# An antibody Fv against a Streptosporangium F420-dependent oxidoreductase

The target is a TIGR03668 family PPOX class F420-dependent oxidoreductase from Streptosporangium, possibly a single domain of the full protein.

Target sequence: MVEGVRLDLVEARSRFEAARVARLATVSEDNCPHLVPVTFAVVDEMIAIAIDHKPKSTVRLRRLANIAVNPQVSLLVDEYDDDWDRLWWVRADGHAQVREDGPERTRALEQLIARYGQYQEVPPTGPVILVHVTGWTGWSFR

Starting Fv: VH: EVQLVESGGGVVQPGRSLRLSCAASGFTLSDYDNHWVRQAPGRGLEWVAVIYGGSGRTHYVDSVKGRFTISRDNSKNTLYLQMNSLRAEDTAVYFCASVKMTDELYYSYWGQGTLVTVSS VL: DIQMTQSPSSLSASVGDRVTITCRASQSILIILNWYQQKPGKAPNLLIFAASSLESGVPSRFSGSGSGTEFTLTISSLQPEDFAAYYCLQALKTPWTFGQGTRLEIK

In silico complex, binder last:
């Protein structure tokens, strides 16, 4: 039985940054978990997530309401492989803030647009969630 | 085709009870957060209560806490509002309305309402 | 609780006019603000969600703006069918709260 290896900060952050989708966990006002996939960018010690105002199927308001009443959030990135020597995950824990305008929003959007072709075609026009990361936790099988 | 149909309204005396029903068709109620919203004659809209689709937890406006109970029967795809100890100020048209759980925070569907009159 | 103050309470205007209705929240609600239209004897209909996003099938003469505590609904060229009551709604947290409403009367 192998219990795995804790990743150091540099390796944990590197794997998180290389991933294309994370799972964002927020908590509702009645203490219920909410978990959704997000695209993101890592900027310094923050993780940026855009909110898109497109037609109904792309509106992402519930996570904003959750963050407004409880800013504590987590994001998870992982990789499954049938070769379990390749298993790993990284979790970022932190406090989320919503930026509706200003230089922090502008800089975050530049990074998000740089990472995703869809955002280059149709730039996000909504607020940005900025997660101030307070802890990185990484694990790998080997 | 989506439809919400309220029933059970009527004229009742103060202190009495009434149960409203809201039958849904074209969608599954438990996949939605389900609300009651009321409108007194000639007045604005007032949120009354919600039952969440996922958790089944409930919340109420302060003026009805302890008197009203929102509930759902999934086998009948029907939302209920049990209204006890009715007061004249509860007189209103009562609408049921539904919010998708897919990260949206607006009413996607409304019923046409049922009138509750509390008097004499 | 979050209070929503809507103004004006009533408004008379002519076909073709530009009409503006405002809502003010007692604390920030970010962009979690809806606008509803209600015609006499009918249920409300969604016009705008997320402060500025137009619901499918709503005419482009309707627009919404604002964030935080100040929000505006604009009808750029008033039409006869726009005679109705208008309500803002905050949906950030329970109890959800409506503005007091605006009755729009066509001259």
């Amino acid at each position: 039985m192998v219990e795995g290896v804790r990743l150091d900060l540099v390796e944990a952050r590197s794997r998180f940054e290389a991933a294309r989708v994370a799972r964002l966990a927020t908590v509702s006002e009645d203490n219920c978990p909410h978990l959704v996939p997000v695209t993101f960018a890592v900027v310094d010690e923050m993780i940026a997530i855009a909110i898109d105002h497109k037609p109904k199927s792309t509106v992402r308001l519930r996570r904003l309401a959750n963050i407004a009443v409880n800013p504590q959030v987590s994001l998870l990135v992982d990789e499954y492989d049938d070769d379990w020597d390749r298993l790993w995950w990284v979790r970022a824990d932190g406090h989320a803030q919503v930026r509706e305008d200003g230089p922090e929003r502008t800089r975050a959007l530049e990074q998000l647009i740089a990472r995703y072709g869809q955002y280059q075609e149709v730039p996000p026009t909504g607020p940005v969630i900025l997660v101030h990361v307070t802890g990185w936790t990484g694990w790998s099988f080997r | 085709e989506v439809q919400l149909v309220e029933s059970g309204g009527g004229v009742v005396q103060p202190g009495r009870s009434l149960r409203l029903s809201c039958a849904a068709s074209g969608f599954t109620l438990s996949d939605y957060d389900n609300h009651w919203v009321r409108q007194a004659p000639g007045r604005g809209l007032e949120w009354v209560a919600v039952i969440y689709g996922g958790s089944g937890r409930t919340h109420y406006v302060d003026s009805v806490k302890g008197r009203f109970t929102i509930s759902r029967d999934n086998s009948k795809n029907t939302l209920y509002l049990q209204m006890n100890s009715l007061r004249a100020e509860d007189t209103a048209v009562y609408f049921c309305a539904s919010v998708k759980m897919t990260d949206e925070l607006y009413y996607s569907y409304w019923g046409q309402g049922t009138l509750v009159t509390v008097s004499s | 609780d979050i209070q929503m103050t809507q103004s004006p309470s009533s408004l008379s205007a002519s076909v073709g006019d530009r009409v503006t209705i405002t809502c003010r929240a007692s604390q920030s609600i970010l962009i979690i603000l809806n606008w509803y239209q209600q015609k006499p004897g009918k249920a409300p209909n969604l016009l705008i969600f997320a402060a500025s996003s137009l619901e499918s099938g709503v005419p482009s003469r309707f627009s919404g703006s604002g964030s935080g505590t100040e929000f505006t609904l604009t009808i750029s060229s008033l039409q006869p069918e726009d005679f109705a009551a208008y309500y803002c709604l905050q949906a950030l947290k329970t109890p959800w709260t409506f503005g007091q409403g605006t009755r729009l009367e066509i001259k």

Binder residues carry HC (heavy chain) or LC (light chain), and residues without a prefix belong to the target. Numbering is sequential along each chain and follows no antibody scheme.

The site includes an acidic loop at E29 and D30, a basic cluster of R60, R62 and R63, and a nonpolar helical surface formed by L61, L64, A65, A68 and V69. All structures and binding effects described here are computed, not measured. Each design is built on the current lead, initially the starting Fv, and compared with it.

## The light chain on the helical surface

The first design makes LC I32->F in CDR-L1, where the isoleucine rests against L64 and A65. This substitution probably impairs binding severely. The phenylalanine keeps both contacts and reaches L61, but the heavy chain loses the HC D33 salt bridge to R62 and hydrogen bonds from HC K100 to R62 and HC D103 to R63. The larger ring may disturb how the neighboring heavy chain meets the arginines. The starting Fv remains the current lead.

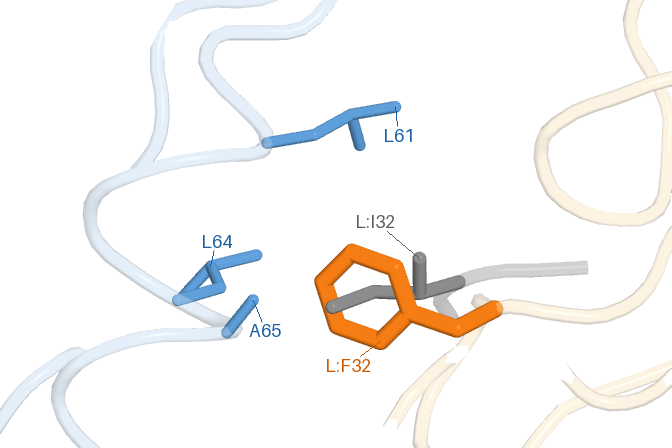
LC I32->F, with the old side chain in gray, the new one in orange, and target residues L61, L64 and A65 in blue. Throughout, dashed lines are the polar contacts of just the one model drawn; the text goes by what most predictions agree on, which may be fewer bonds.

LC L92->I changes a CDR-L3 leucine that lies against A65 and A68. Under this substitution, predicted binding is essentially unaffected. Isoleucine covers the same alanines, and LC S67 adds a contact with E100. The two isomers seem to serve this nonpolar patch equally well, and leucine stays.

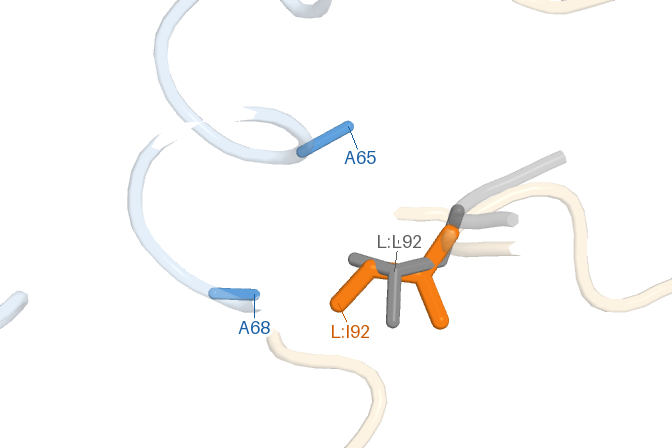
LC L92->I beside target residues A65 and A68.

## The acidic loop and the adjacent helix

HC Y52->W replaces a CDR-H2 tyrosine that leans on D30. Modelled binding after the substitution is stronger. Tryptophan keeps the D30 contact and extends to E29, so its broader ring probably helps by covering more of the loop. This design becomes the current lead.

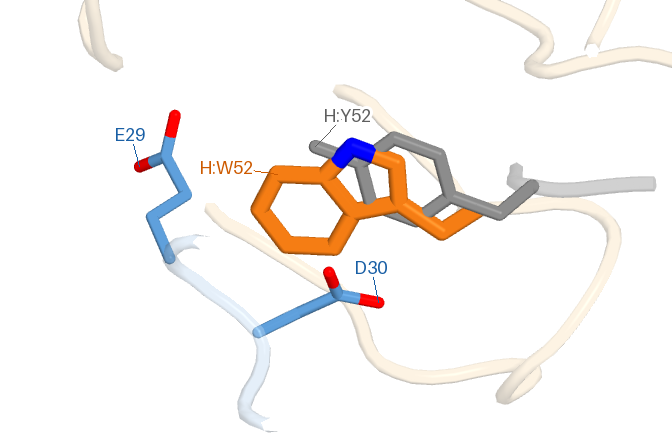
HC Y52->W beside target residues E29 and D30.

LC I32->F is next made with HC W52 present, again replacing an isoleucine that contacts L64 and A65. Once it is introduced, the Fv is predicted to become a weaker binder. The ring reaches L61 as before, while HC L105 loses its own contact with that leucine. The HC K100 hydrogen bond to R62 and the HC D103 salt bridge to R63 also disappear. Phenylalanine and CDR-H3 may be competing for room around L61, and the substitution is not kept.

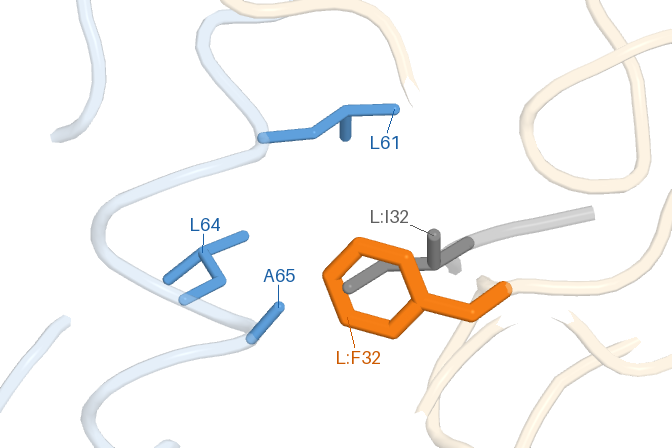
LC I32->F with target residues L61, L64 and A65.

LC T94->Y alters a CDR-L3 threonine that sits against E29 and hydrogen-bonds to it through both backbone and side chain. In silico, affinity declines sharply relative to the current lead. Tyrosine retains the backbone bond and the packing but not the side-chain bond. HC W52 leaves E29, and the hydrogen bonds from HC S55 to D30 and HC K100 to R62 are lost. New heavy-chain contacts with C32 and D30 evidently do not compensate. The bulky ring probably shifts the fit around the whole loop, and threonine stays.

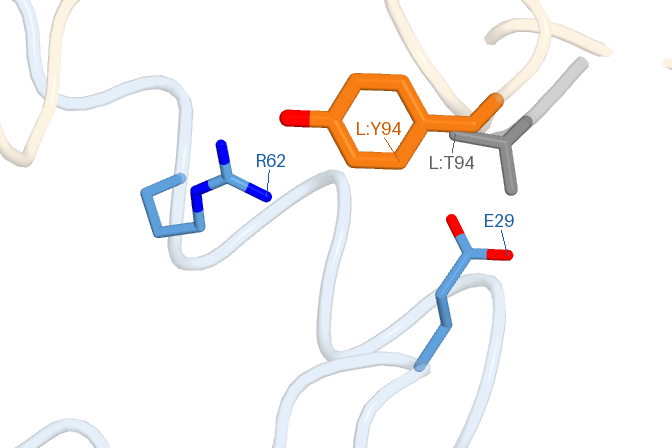
LC T94->Y with target residues E29 and R62.

## CDR-H3 and the light chain along the helix

HC L105->D puts a carboxylate in place of a CDR-H3 leucine that contacts L61 and R62. With this substitution, the modelled association seems to improve, and the design becomes the current lead. The aspartate itself only grazes T58. HC M101 now lies against L61 and R62, and HC S55 against D30, while the HC D33 salt bridge and backbone hydrogen bonds from HC K100 to R62 and HC D103 to L61 are lost. These contacts do not clearly explain the gain. A negative charge may suit the nearby arginines, or removing the leucine may let the loop settle differently.

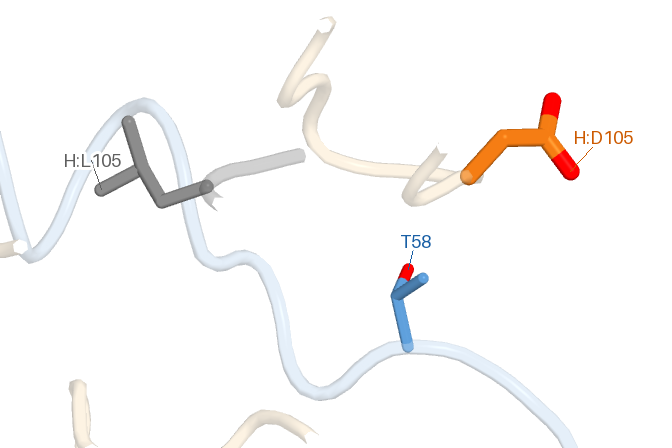
HC L105->D near target residue T58, with the previous binder superposed on the new pose.

LC K93->S shortens a CDR-L3 lysine that rests on V69. This probably makes no difference to binding. Serine only brushes E29 and V69, suggesting that neither the lysine's length nor its charge contributes much. The current lead keeps lysine.

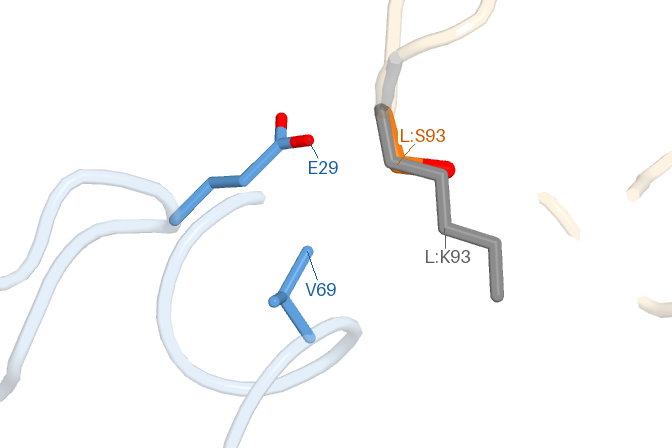
LC K93->S with target residues E29 and V69.

LC I32->F is now made alongside HC W52 and HC D105, a background in which the isoleucine has only marginal contact with L61 and A65. Under this substitution, predicted binding is better, and the design becomes the current lead. Phenylalanine lies against L61, L64 and A65, while LC I31 and LC A50 give up their contacts with L61. HC T102 and HC D103 gain main-chain hydrogen bonds to R62 and L61, respectively.

The ring touches the same target residues as in both earlier attempts, so the difference probably lies in its surroundings. Only HC L105->D separates this design from the second attempt. That substitution appears to leave space at the helix that phenylalanine fills better than isoleucine.

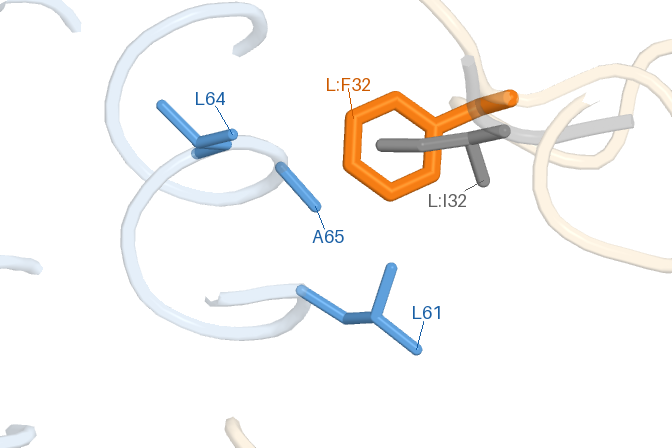
LC I32->F next to target residues L61, L64 and A65.

## The heavy chain at the charged patches

HC W52->E replaces the tryptophan spanning E29 and D30. Computed binding after the substitution is far weaker. Glutamate still touches D30, but this brings two negative charges together. HC S55 also loses its packing against D30, and LC T94 its packing against E29. Repulsion and the loss of aromatic surface probably both contribute, and tryptophan is retained.

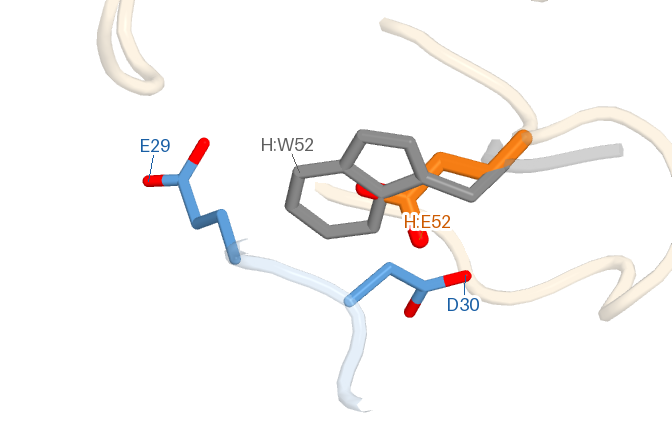
HC W52->E beside target residues E29 and D30.

HC Y106->R changes a CDR-H3 tyrosine that only skims L61. Once it is introduced, the Fv is expected to be neither a tighter nor a weaker binder. Arginine finds no stable partner on the target, and the main-chain bonds from HC T102 to R62 and HC D103 to L61 drop out. The position appears peripheral, and those bonds may count for little by themselves. Tyrosine stays.

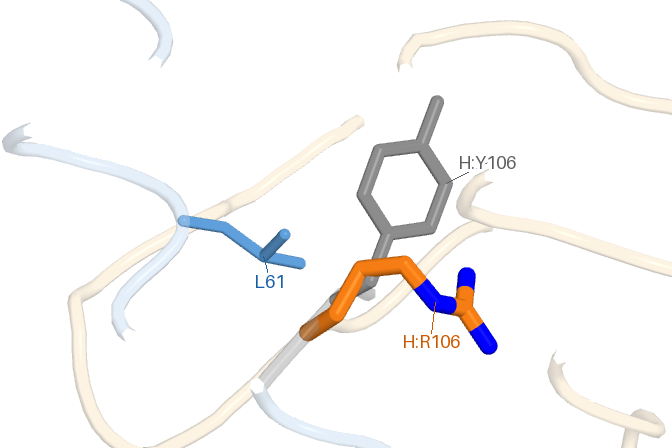
HC Y106->R near target residue L61.

HC D103->T replaces a CDR-H3 aspartate that lies against R60 and R63, forms a salt bridge with R63, and hydrogen-bonds to the backbone of L61, R62 and R63. In silico, affinity falls far below that of the current lead. Threonine contacts only V59, and the losses spread to the HC E104 salt bridge with R60, the HC T102 bond to R62 and the LC L30 contact with A68. The light chain picks up some packing on E100 and L61. The carboxylate probably anchors CDR-H3 by satisfying both an arginine and the backbone amides at the start of the helix, which neutral threonine cannot match. Aspartate is retained.

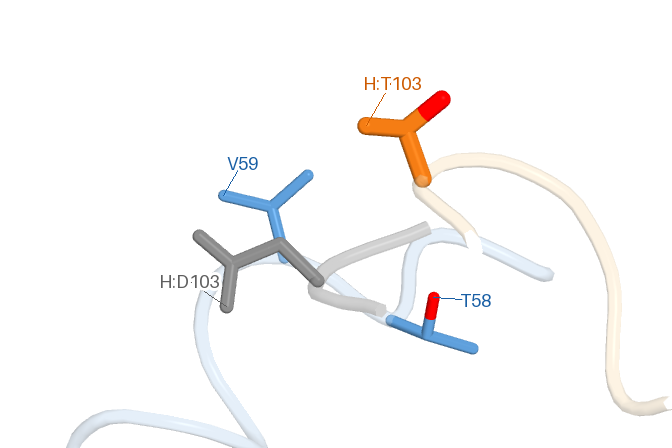
HC D103->T near target residues T58 and V59, with the previous binder superposed on the new pose.

## CDR-L3 and the base of CDR-H3

LC K93->R exchanges the lysine on V69 for another long, basic residue. With this substitution, the modelled association seems to hold. Arginine keeps the V69 contact and adds a hydrogen bond to the A68 backbone, which may be worth little if water can make it equally well. The current lead is unchanged.

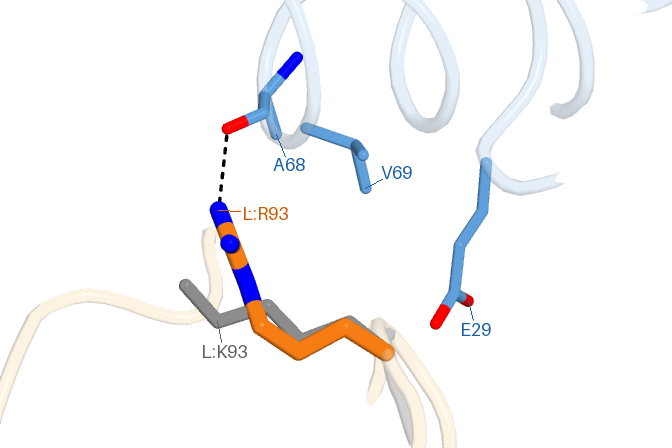
LC K93->R with target residues E29, A68 and V69.

HC Y107->F removes the hydroxyl from a CDR-H3 tyrosine that has no persistent contact with the target. The substitution probably leaves binding as it is. Phenylalanine does not engage the target either, which likely explains the result, and it is not carried forward.

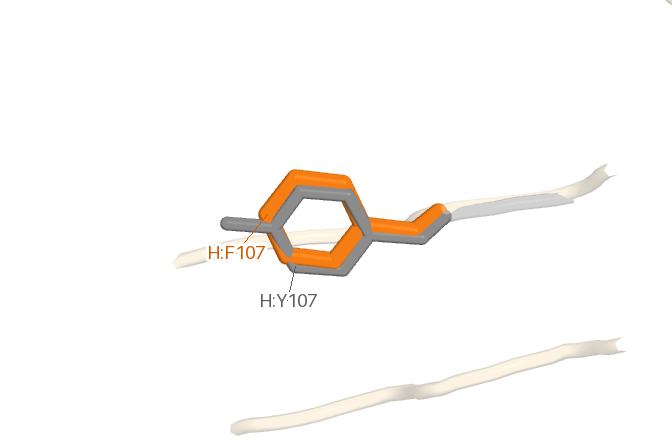
HC Y107->F, with no target residue near enough to be drawn.

LC T94->V puts a nonpolar residue of similar shape in place of the threonine that touches and hydrogen-bonds to E29. Under this substitution, predicted binding is about the same. Valine keeps only the backbone bond to E29. The hydroxyl therefore seems dispensable, which supports bulk as the reason tyrosine fares poorly here. Threonine stays.

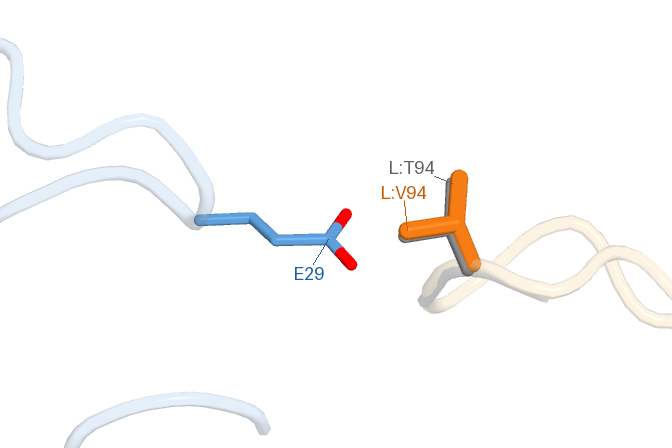
LC T94->V beside target residue E29.

## The whole interface

The best design overall is HC Y52->W + HC L105->D + LC I32->F. It is predicted to bind far better than the starting Fv, and its interface is modelled with confidence.

Final Fv: VH: EVQLVESGGGVVQPGRSLRLSCAASGFTLSDYDNHWVRQAPGRGLEWVAVIWGGSGRTHYVDSVKGRFTISRDNSKNTLYLQMNSLRAEDTAVYFCASVKMTDEDYYSYWGQGTLVTVSS VL: DIQMTQSPSSLSASVGDRVTITCRASQSILIFLNWYQQKPGKAPNLLIFAASSLESGVPSRFSGSGSGTEFTLTISSLQPEDFAAYYCLQALKTPWTFGQGTRLEIK

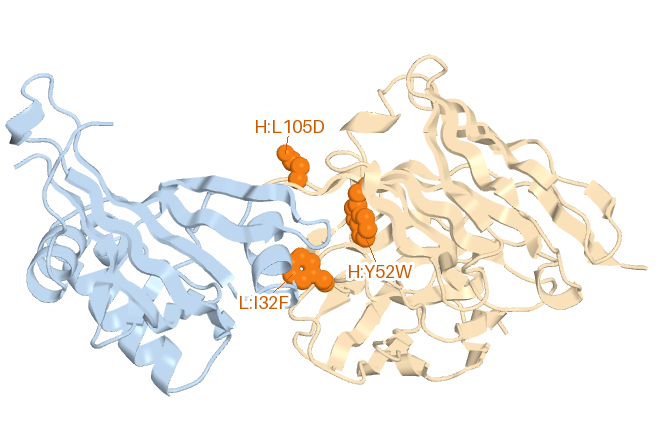
The final complex, with the target in pale blue, the binder in pale orange, and side chains that differ from the start as orange spheres.

At the basic cluster, the predictions favor an acidic CDR-H3. HC D103 appears to be the anchor and should keep its carboxylate, with HC E104 pairing with R60 beside it. Aspartate is also preferred to leucine at HC 105, although it makes little direct contact.

At the acidic loop, they favor a broad aromatic at HC 52, supported by hydrogen bonds from HC S55 and HC R57, and a compact residue such as threonine or valine at LC 94. Glutamate at HC 52 and a large ring at LC 94 are best avoided.

On the helix, they favor nonpolar side chains: leucine or isoleucine at LC 92, and phenylalanine at LC 32 provided HC D105 is present. That phenylalanine is disfavored while HC 105 is leucine, so the two positions should be chosen together. The substitutions tried at LC 93, HC 106 and HC 107 are tolerated but bring no predicted gain.